Nanobody replacements against a Bacillus PemK/MazF toxin

The target is a type II toxin-antitoxin system PemK/MazF family toxin from Bacillus.

Target sequence: MSPKPGEIYNAFFQYEDGSGGKYRPVLVMDVDSGLFIAVAIKVTTSKPKEGFTDPIHTSRLPIKDWKAAGLDKESYAQCSTFELFKYVDLKRYRGKLSSDDYEAIYNEYLKYTS

Starting nanobody, numbered sequentially along the chain: DVQLVESGGGLVQPGGSLRLSCAASGFLFWYEMTGWFRQAPGKEREFIGSIRHMRIDDFYAVSEKGRFTISRDNSKNTLYLQMNSLRPEDTAVYYCAAVEQQKLRFLSYWGQGTLVTVSS

Predicted starting complex, target first:
């Protein structure tokens, strides 16, 4: 299995406070096929909320075509929150973002990689 | 220039513990995603775990069924790997690596590695 940028998988993602985690959709942004690892963004159903200024909240962008991307609910990419995953830890393939959703999310993601 | 220097490797008995350090210069771990890898003799390099950028010092990641803990001290610009309950199969050269923020490639910077030998 060879994950590609723009694809959504289920993976175990730690909570922000490190107290544990859960399996959730993650969005692949880049891969290293020689090491069999990927970097992926947290996908959440939590909307951006007014009054927050931290990157966790302010980086949430809607996945406008979420149903076509294989998601069950209105969902957001939390672009400031990403992890490295082994290919084997990217479980069930869900789908792929539209080109427009990927472009918007990629541009936001870049703000946190520099 | 960016440099990563691993230290803390050595010979340890099965069941023992060891703490590895990765000191960085030329960038701040606060802004970078960083992680640990290892390569056993005759094997491919394998990912152990990572710490996301912008994490506070009291956050940590666990790997190897809870035997390994990855943490970071932002004030010392240092990444740590705490290894407990060590087994002979943990014998490897351990590397830290960092993502280069301004390029599309990640894991652009690697240290030279530190050898861990688990043996009676």
């Amino acid at each position: 299995m060879s994950p590609k940028p723009g694809e959504i998988y289920n993976a175990f993602f730690q909570y922000e406070d490190g107290s544990g985690g859960k399996y959730r959709p993650v969005l692949v942004m880049d891969v290293d096929s020689g090491l069999f690892i990927a970097v992926a963004i947290k996908v959440t159903t939590s909307k951006p909320k007014e009054g927050f200024t931290d990157p966790i909240h302010t980086s949430r962008l809607p996945i406008k075509d979420w149903k076509a991307a294989g998601l069950d609910k209105e969902s957001y990419a939390q672009c400031s929150t990403f992890e490295l995953f082994k290919y084997v830890d990217l479980k069930r393939y869900r789908g792929k973002l539209s080109s427009d959703d990927y472009e918007a999310i990629y541009n936001e993601y870049l703000k946190y990689t520099s | 220039d960016v440099q990563l220097v691993e230290s803390g490797g050595g010979l340890v008995q099965p069941g023992g513990s060891l703490r590895l350090s990765c000191a960085a210069s030329g960038f701040l771990f606060w802004y970078e995603m960083t992680g640990w890898f290892r390569q056993a003799p005759g094997k491919e390099r394998e990912f152990i775990g990572s710490i996301r950028h912008m994490r506070i010092d009291d956050f940590y990641a666990v790997s190897e069924k809870g035997r390994f803990t990855i943490s970071r001290d932002n004030s010392k610009n240092t990444l740590y790997l705490q290894m407990n309950s060590l087994r002979p199969e943990d014998t490897a050269v351990y590397y830290c690596a960092a993502v280069e923020q301004q390029k599309l490639r990640f894991l652009s910077y690697w240290g030279q590695g530190t050898l861990v030998t688990v043996s009676s």

All structures and binding changes here are computational predictions, not measurements.

1. Do M to I at position 33, S to V at 50 and R to N at 52 weaken the binder? Binder M33 touches target V39 and F82 through L84, binder S50 touches target L84, and binder R52 forms salt bridges with target E16 and E83. Yes, predicted binding is far weaker. No reliable pose emerges, so the loss of charge pairing is only a possible cause.

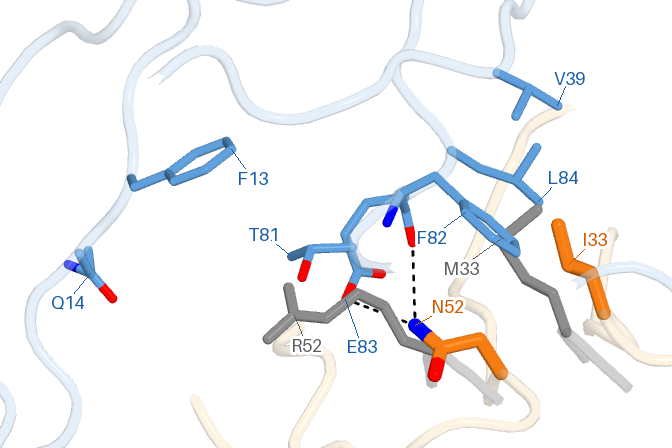
R to N at position 52 and M to I at 33 near target F82, E83 and L84, with old side chains gray, new ones orange and target residues blue. These views use one predicted model apiece and draw its polar contacts as dashes; the text goes by what most predictions agree on, which may be fewer bonds.

2. How does a mutant with F to H at position 59, L to K at 104 and L to M at 107 fare against the incumbent, still the starting design? The old residues respectively touch target D17, graze D30 and Y106, and rest on L35. It fares about equally in the prediction and is not kept. Binder H59 hydrogen-bonds to the target's E16 backbone and binder K104 meets target Y106, perhaps offsetting the contact lost at binder position 107.

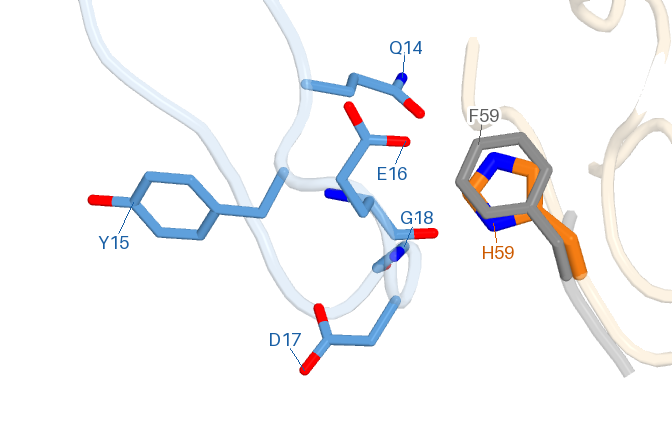
F to H at position 59 near target E16 and D17.

3. Would dropping the mutant with S to Q at position 50, R to M at 52, L to Y at 104 and F to Y at 106 mean missing a better binder? Besides the contacts described above, binder F106 covers target D30 through D32, I37 through V39, and L84. No, predicted binding declines sharply. The mutant cannot be placed with confidence, though removing the charge of binder R52 is again a suspect.

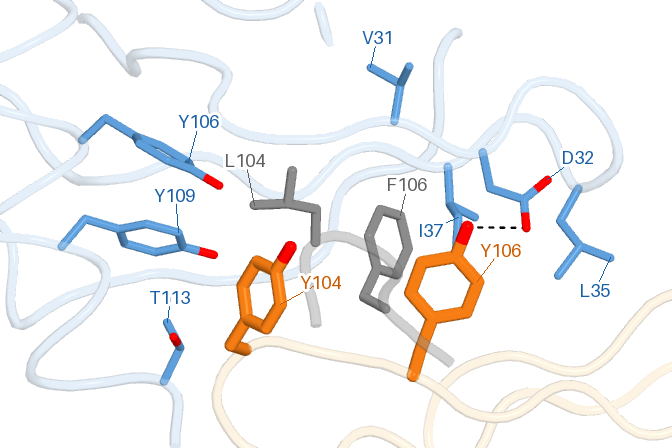
F to Y at position 106 and L to Y at 104 near target V31, I37 and Y106.

4. What is the expected outcome of S to L at position 50, R to H at 52 and F to Y at 59, whose old side chains meet target L84, the E16 and E83 pair, and D17? Probably greatly diminished binding. There is no dependable pose to inspect. Binder positions 50 and 52 have so far changed together, so crowding at one cannot be separated from lost charge at the other.

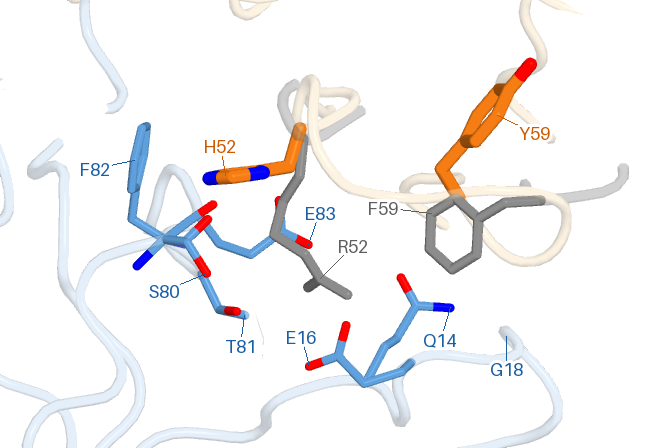
R to H at position 52 and F to Y at 59, overlaid on the incumbent's pose near target E16 and E83.

5. What is the effect of Y to H at position 31, V to I at 99 and R to G at 105, where no old residue steadily touches the target? Strongly positive in the prediction, and this mutant becomes the incumbent. Binder H31 grazes target T113 and S114, binder I99 reaches target L84, and the binder's G105 backbone and Q101 hydrogen-bond to target D30. Glycine's flexibility may let the CDR3 loop settle closer, but no replacement is tested alone.

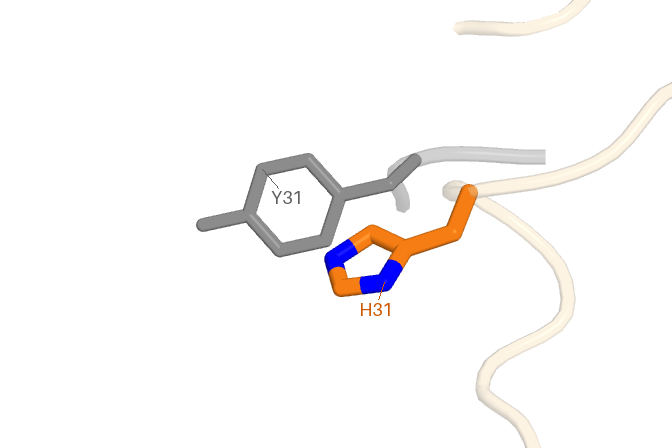
Y to H at position 31, with no target residue near enough to draw.

6. Are H to Y at position 31, M to L at 33, G to R at 105 and S to K at 108 bad news for binding? Binder M33 touches target V39, F82 and L84, binder G105 bonds to target D30, and the others make glancing contacts. Yes, very bad news, as modelled. Binder L33 keeps methionine's partners, but R105 has no steady partner. Undoing two of the previous replacements plausibly undoes their benefit.

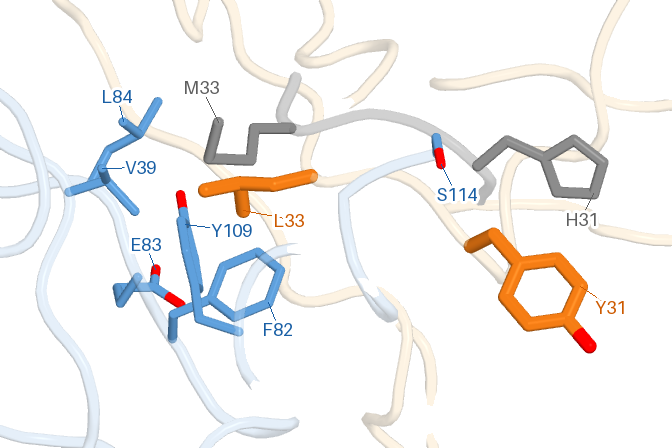
M to L at position 33 and H to Y at 31 near target F82, L84 and S114.

7. Do M to H at position 33, F to R at 59, Q to S at 101 and Q to H at 102 make a weaker binder? In order, the old residues touch the target's F82 patch, rest on E16, hydrogen-bond to D30 and Y109, and graze D30 and Y106. Yes, predicted binding is weaker. Binder H33 loses target V39, while binder S101 keeps target Y109 but loses D30. Histidine may be too polar for its patch, and serine too short.

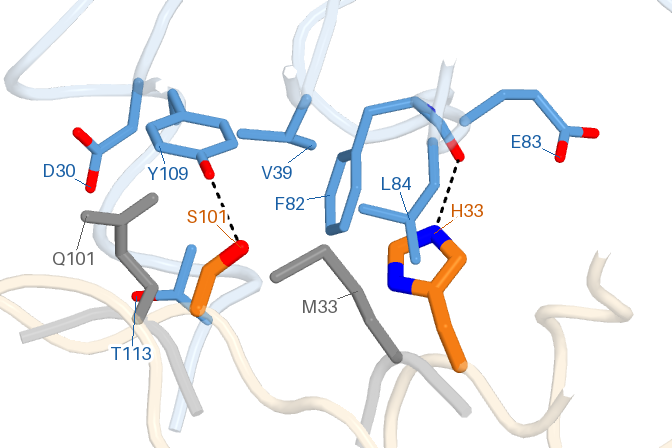
Q to S at position 101 and M to H at 33 near target D30, V39 and Y109.

8. How do R to L at position 52, H to P at 53 and F to I at 106 fare against the incumbent? Binder R52 pairs with target E83 and bonds to the Q14 backbone, binder H53 bonds to the target's Y112 backbone, and binder F106 covers target D30 through D32 and V39. Far worse, by prediction. Those polar bonds vanish, and binder I106 only skims the surface. Leucine beside the target's acidic E83 is a likely liability.

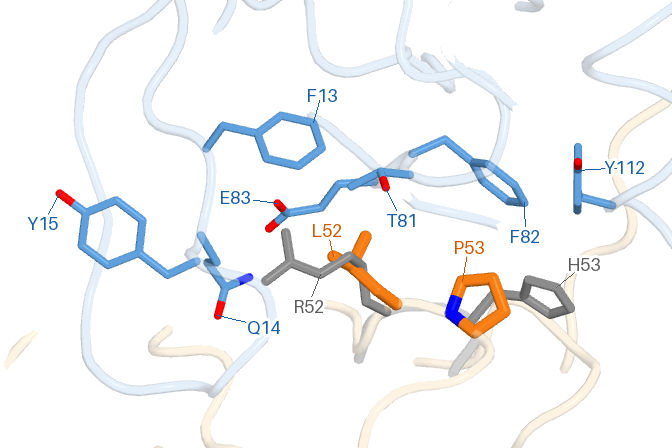
R to L at position 52 and H to P at 53 near target F82, E83 and Y112.

9. Would skipping H to P at position 53, M to R at 54, Q to L at 101 and K to R at 103 mean missing a better binder? Binder H53 bonds to target Y112, binder M54 has no steady partner, binder Q101 bonds to target D30 and Y109, and binder K103 grazes target Y106. Yes, predicted binding is far better, making this the incumbent. Binder P53 and L101 both meet target F82 and T113, with the leucine also reaching target V39. Binder R54 hydrogen-bonds to the target's S114 backbone, and binder R103, R52 and R55 gain salt bridges, the first with target E103 and the others with target E16. A better-filled hydrophobic patch ringed by charge pairs may explain the joint gain.

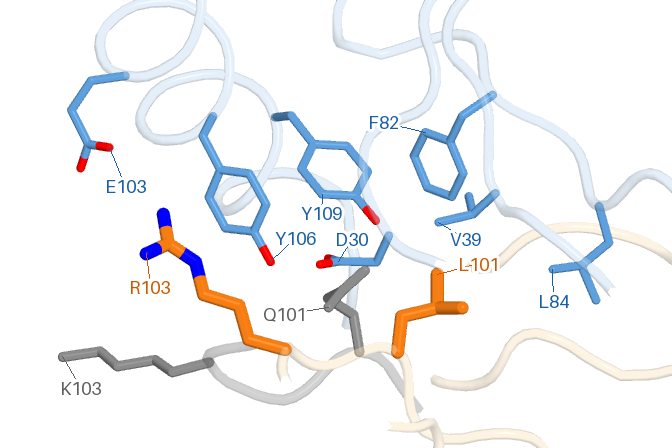
Q to L at position 101 and K to R at 103 near target V39, F82 and E103.

10. What outcome is expected from H to R at position 31, R to G at 54 and I to V at 99? Binder R54 holds target S114, while the other two brush target T113, S114, I37 and L84. Probably much diminished binding. Binder G54 has no steady contact, binder P53 leaves target T113, and binder R55 loses its bonds to target E16. The arginine at 54 may help position this stretch of CDR2.

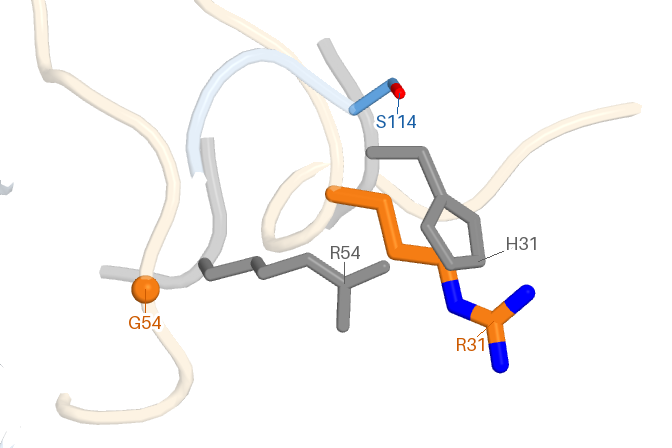
H to R at position 31 and R to G at 54 near target S114.

11. What is the effect of M to V at position 33, R to S at 55, D to T at 58 and F to I at 106? Binder M33 touches target F82 and L84, binder R55 pairs with target E16, binder D58 is unengaged, and binder F106 reaches from target D30 across to I37 and L84. Negative, as computed. Binder V33 loses target F82, binder I106 loses target I37 and L84, and neither binder S55 nor R52 forms a salt bridge with target E16. Thinner packing and lost charge pairing could both contribute.

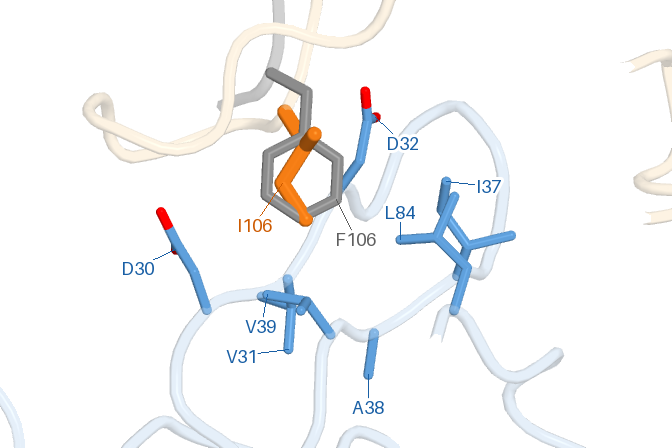
F to I at position 106 near target D30, I37 and L84.

12. Is it bad news to change R to H at position 54, D to R at 58 and R to E at 103? The old arginines bond to target S114 and E103, and the aspartate has no steady partner. Yes, predicted binding falls steeply. Binder H54 and R58 make no lasting contact, and the new glutamate only grazes target D30 and Y106. Repulsion from target D30 and E103 may compound the lost bonds.

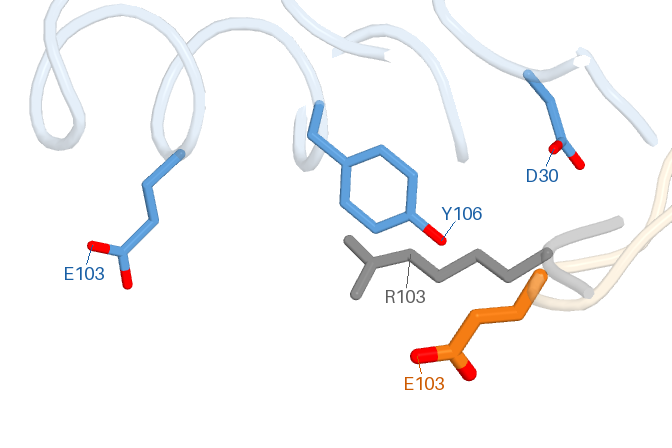
R to E at position 103 near target D30, E103 and Y106.

13. Do S to Y at position 50, R to K at 52, R to F at 103 and F to M at 106 weaken binding? The serine grazes target E83 and L84, the arginines pair with target E16, E83 and E103, and the phenylalanine covers the patch around target V31. Yes, modelled binding is far weaker. Binder Y50 and K52 both bond to target E83, but the lysine misses target E16, and binder F103 and M106 disengage. The new bonds apparently cannot offset these losses.

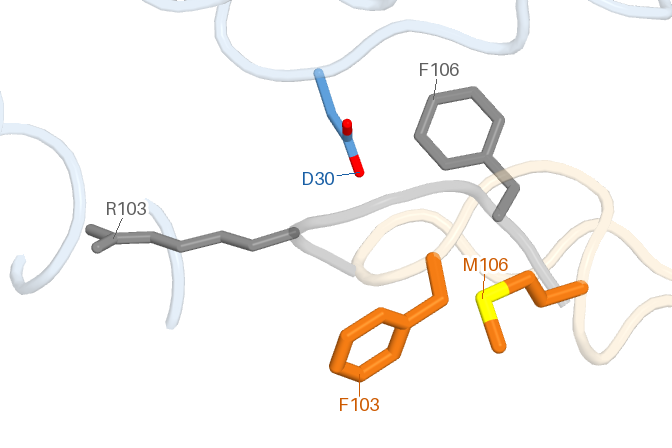
F to M at position 106 and R to F at 103 near target D30, with the incumbent overlaid on the new pose.

14. How does the mutant with S to R at position 50, Q to K at 102 and R to Q at 103 compare with the incumbent? The first two old residues lightly touch the target, while binder R103 pairs with target E103. It is predicted to fare far worse. Without a trustworthy pose, contacts cannot explain this, though bulk at binder position 50 and lost charge at 103 are candidates.

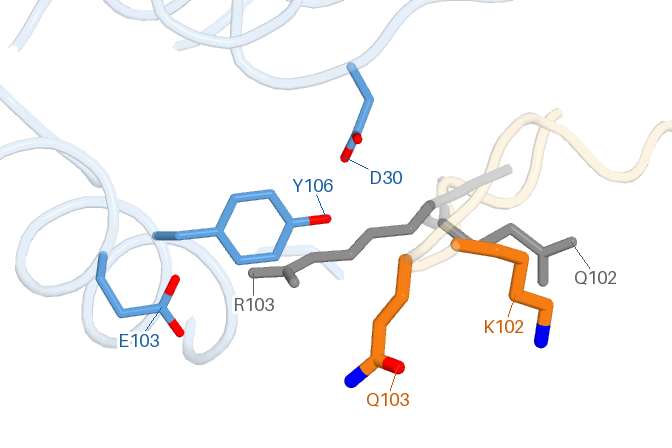
R to Q at position 103 and Q to K at 102, overlaid on the incumbent's pose near target D30, E103 and Y106.

15. Would leaving out H to R at position 31, F to I at 106 and S to V at 108 mean missing a better binder? The histidine grazes target T113 and S114, the phenylalanine covers the target's V31 patch, and the serine grazes target L35. No, predicted binding is about the same, and the incumbent stays. Binder I106 keeps only target D30 through D32, but binder F37, F47 and I99 gain contact with target I37, F85 and L84 respectively, which may compensate.

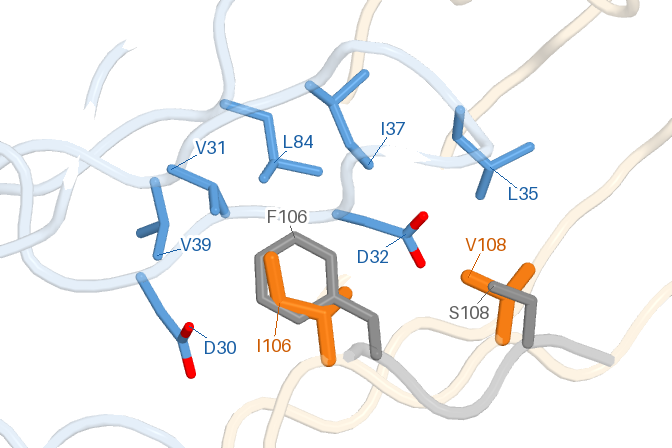
F to I at position 106 and S to V at 108 near target D32, L35 and I37.

16. What is expected from R to H at position 52, R to Q at 55, F to R at 59 and L to I at 101? Both arginines pair with target E16, the first also with E83; the phenylalanine touches target Q14 and E16, and the leucine target V39, F82 and T113. Probably greatly diminished binding. Binder H52 and R59 bond to the target's backbone, but the salt bridges at binder positions 52 and 55 disappear, and binder I101 misses target V39. Hydrogen bonds seem a poor substitute for charge pairing here.

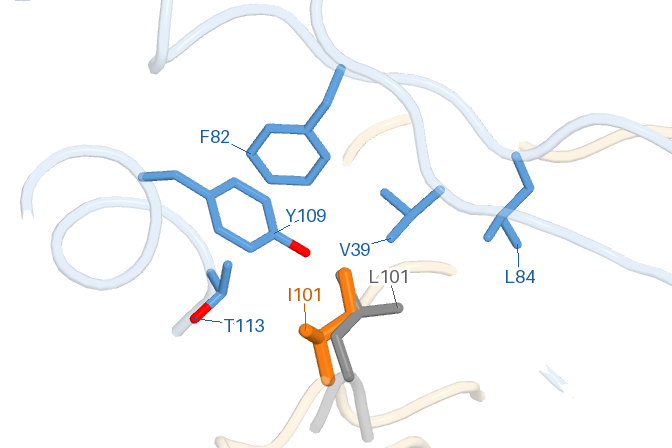
L to I at position 101 near target V39, F82 and T113.

17. What is the effect of H to R at position 31, M to I at 33, R to G at 54 and F to I at 106? The old residues respectively graze target T113 and S114, touch F82 and L84, bond to S114, and cover the V31 patch. Strongly negative in the prediction. The pose shifts, and binder G54 lets go of target S114. Mutant 15 tolerates the same replacements at 31 and 106, which points toward 54 or 33.

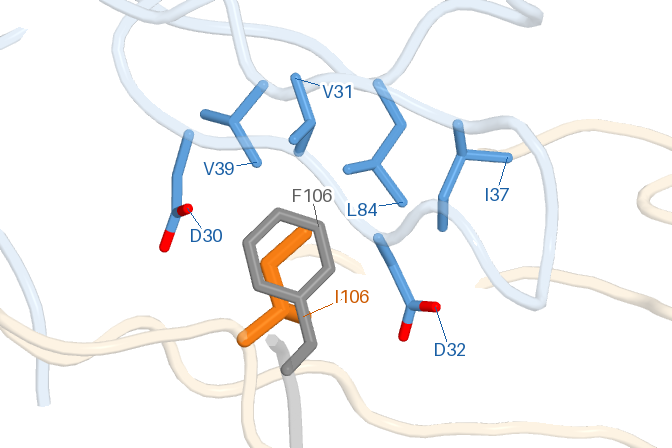
F to I at position 106 near target D30, I37 and V39.

The best design overall is mutant 9, which also carries the replacements of mutant 5 and is predicted to bind far better than the start, with a confidently modelled interface.

Final sequence: DVQLVESGGGLVQPGGSLRLSCAASGFLFWHEMTGWFRQAPGKEREFIGSIRPRRIDDFYAVSEKGRFTISRDNSKNTLYLQMNSLRPEDTAVYYCAAIELQRLGFLSYWGQGTLVTVSS

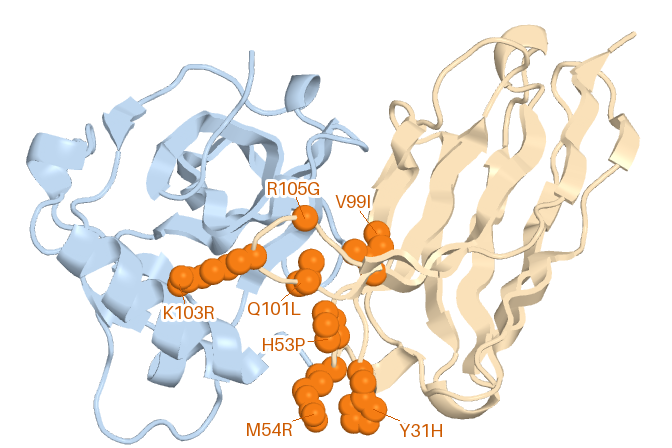
The final complex, with the target pale blue, the binder pale orange and side chains that differ from the start as orange spheres.

The predictions favor a hydrophobic center bordered by positive charge. Binder M33, P53, L101 and F106 together cover target V39, F82 and L84, while framework F37, F47 and W110 meet target L35 and I37. Around them, arginine suits binder positions 52, 55 and 103, facing target E16, E83 and E103, and position 54, which reaches the target's S114 backbone. Binder H31, I99 and G105 are favored as a group.

The predictions argue against removing those arginines, enlarging binder S50 or replacing M33, although each change is seen only alongside others. Binder positions 31, 59 and 106 allow some variation, the last perhaps only when other nonpolar side chains make up the lost packing.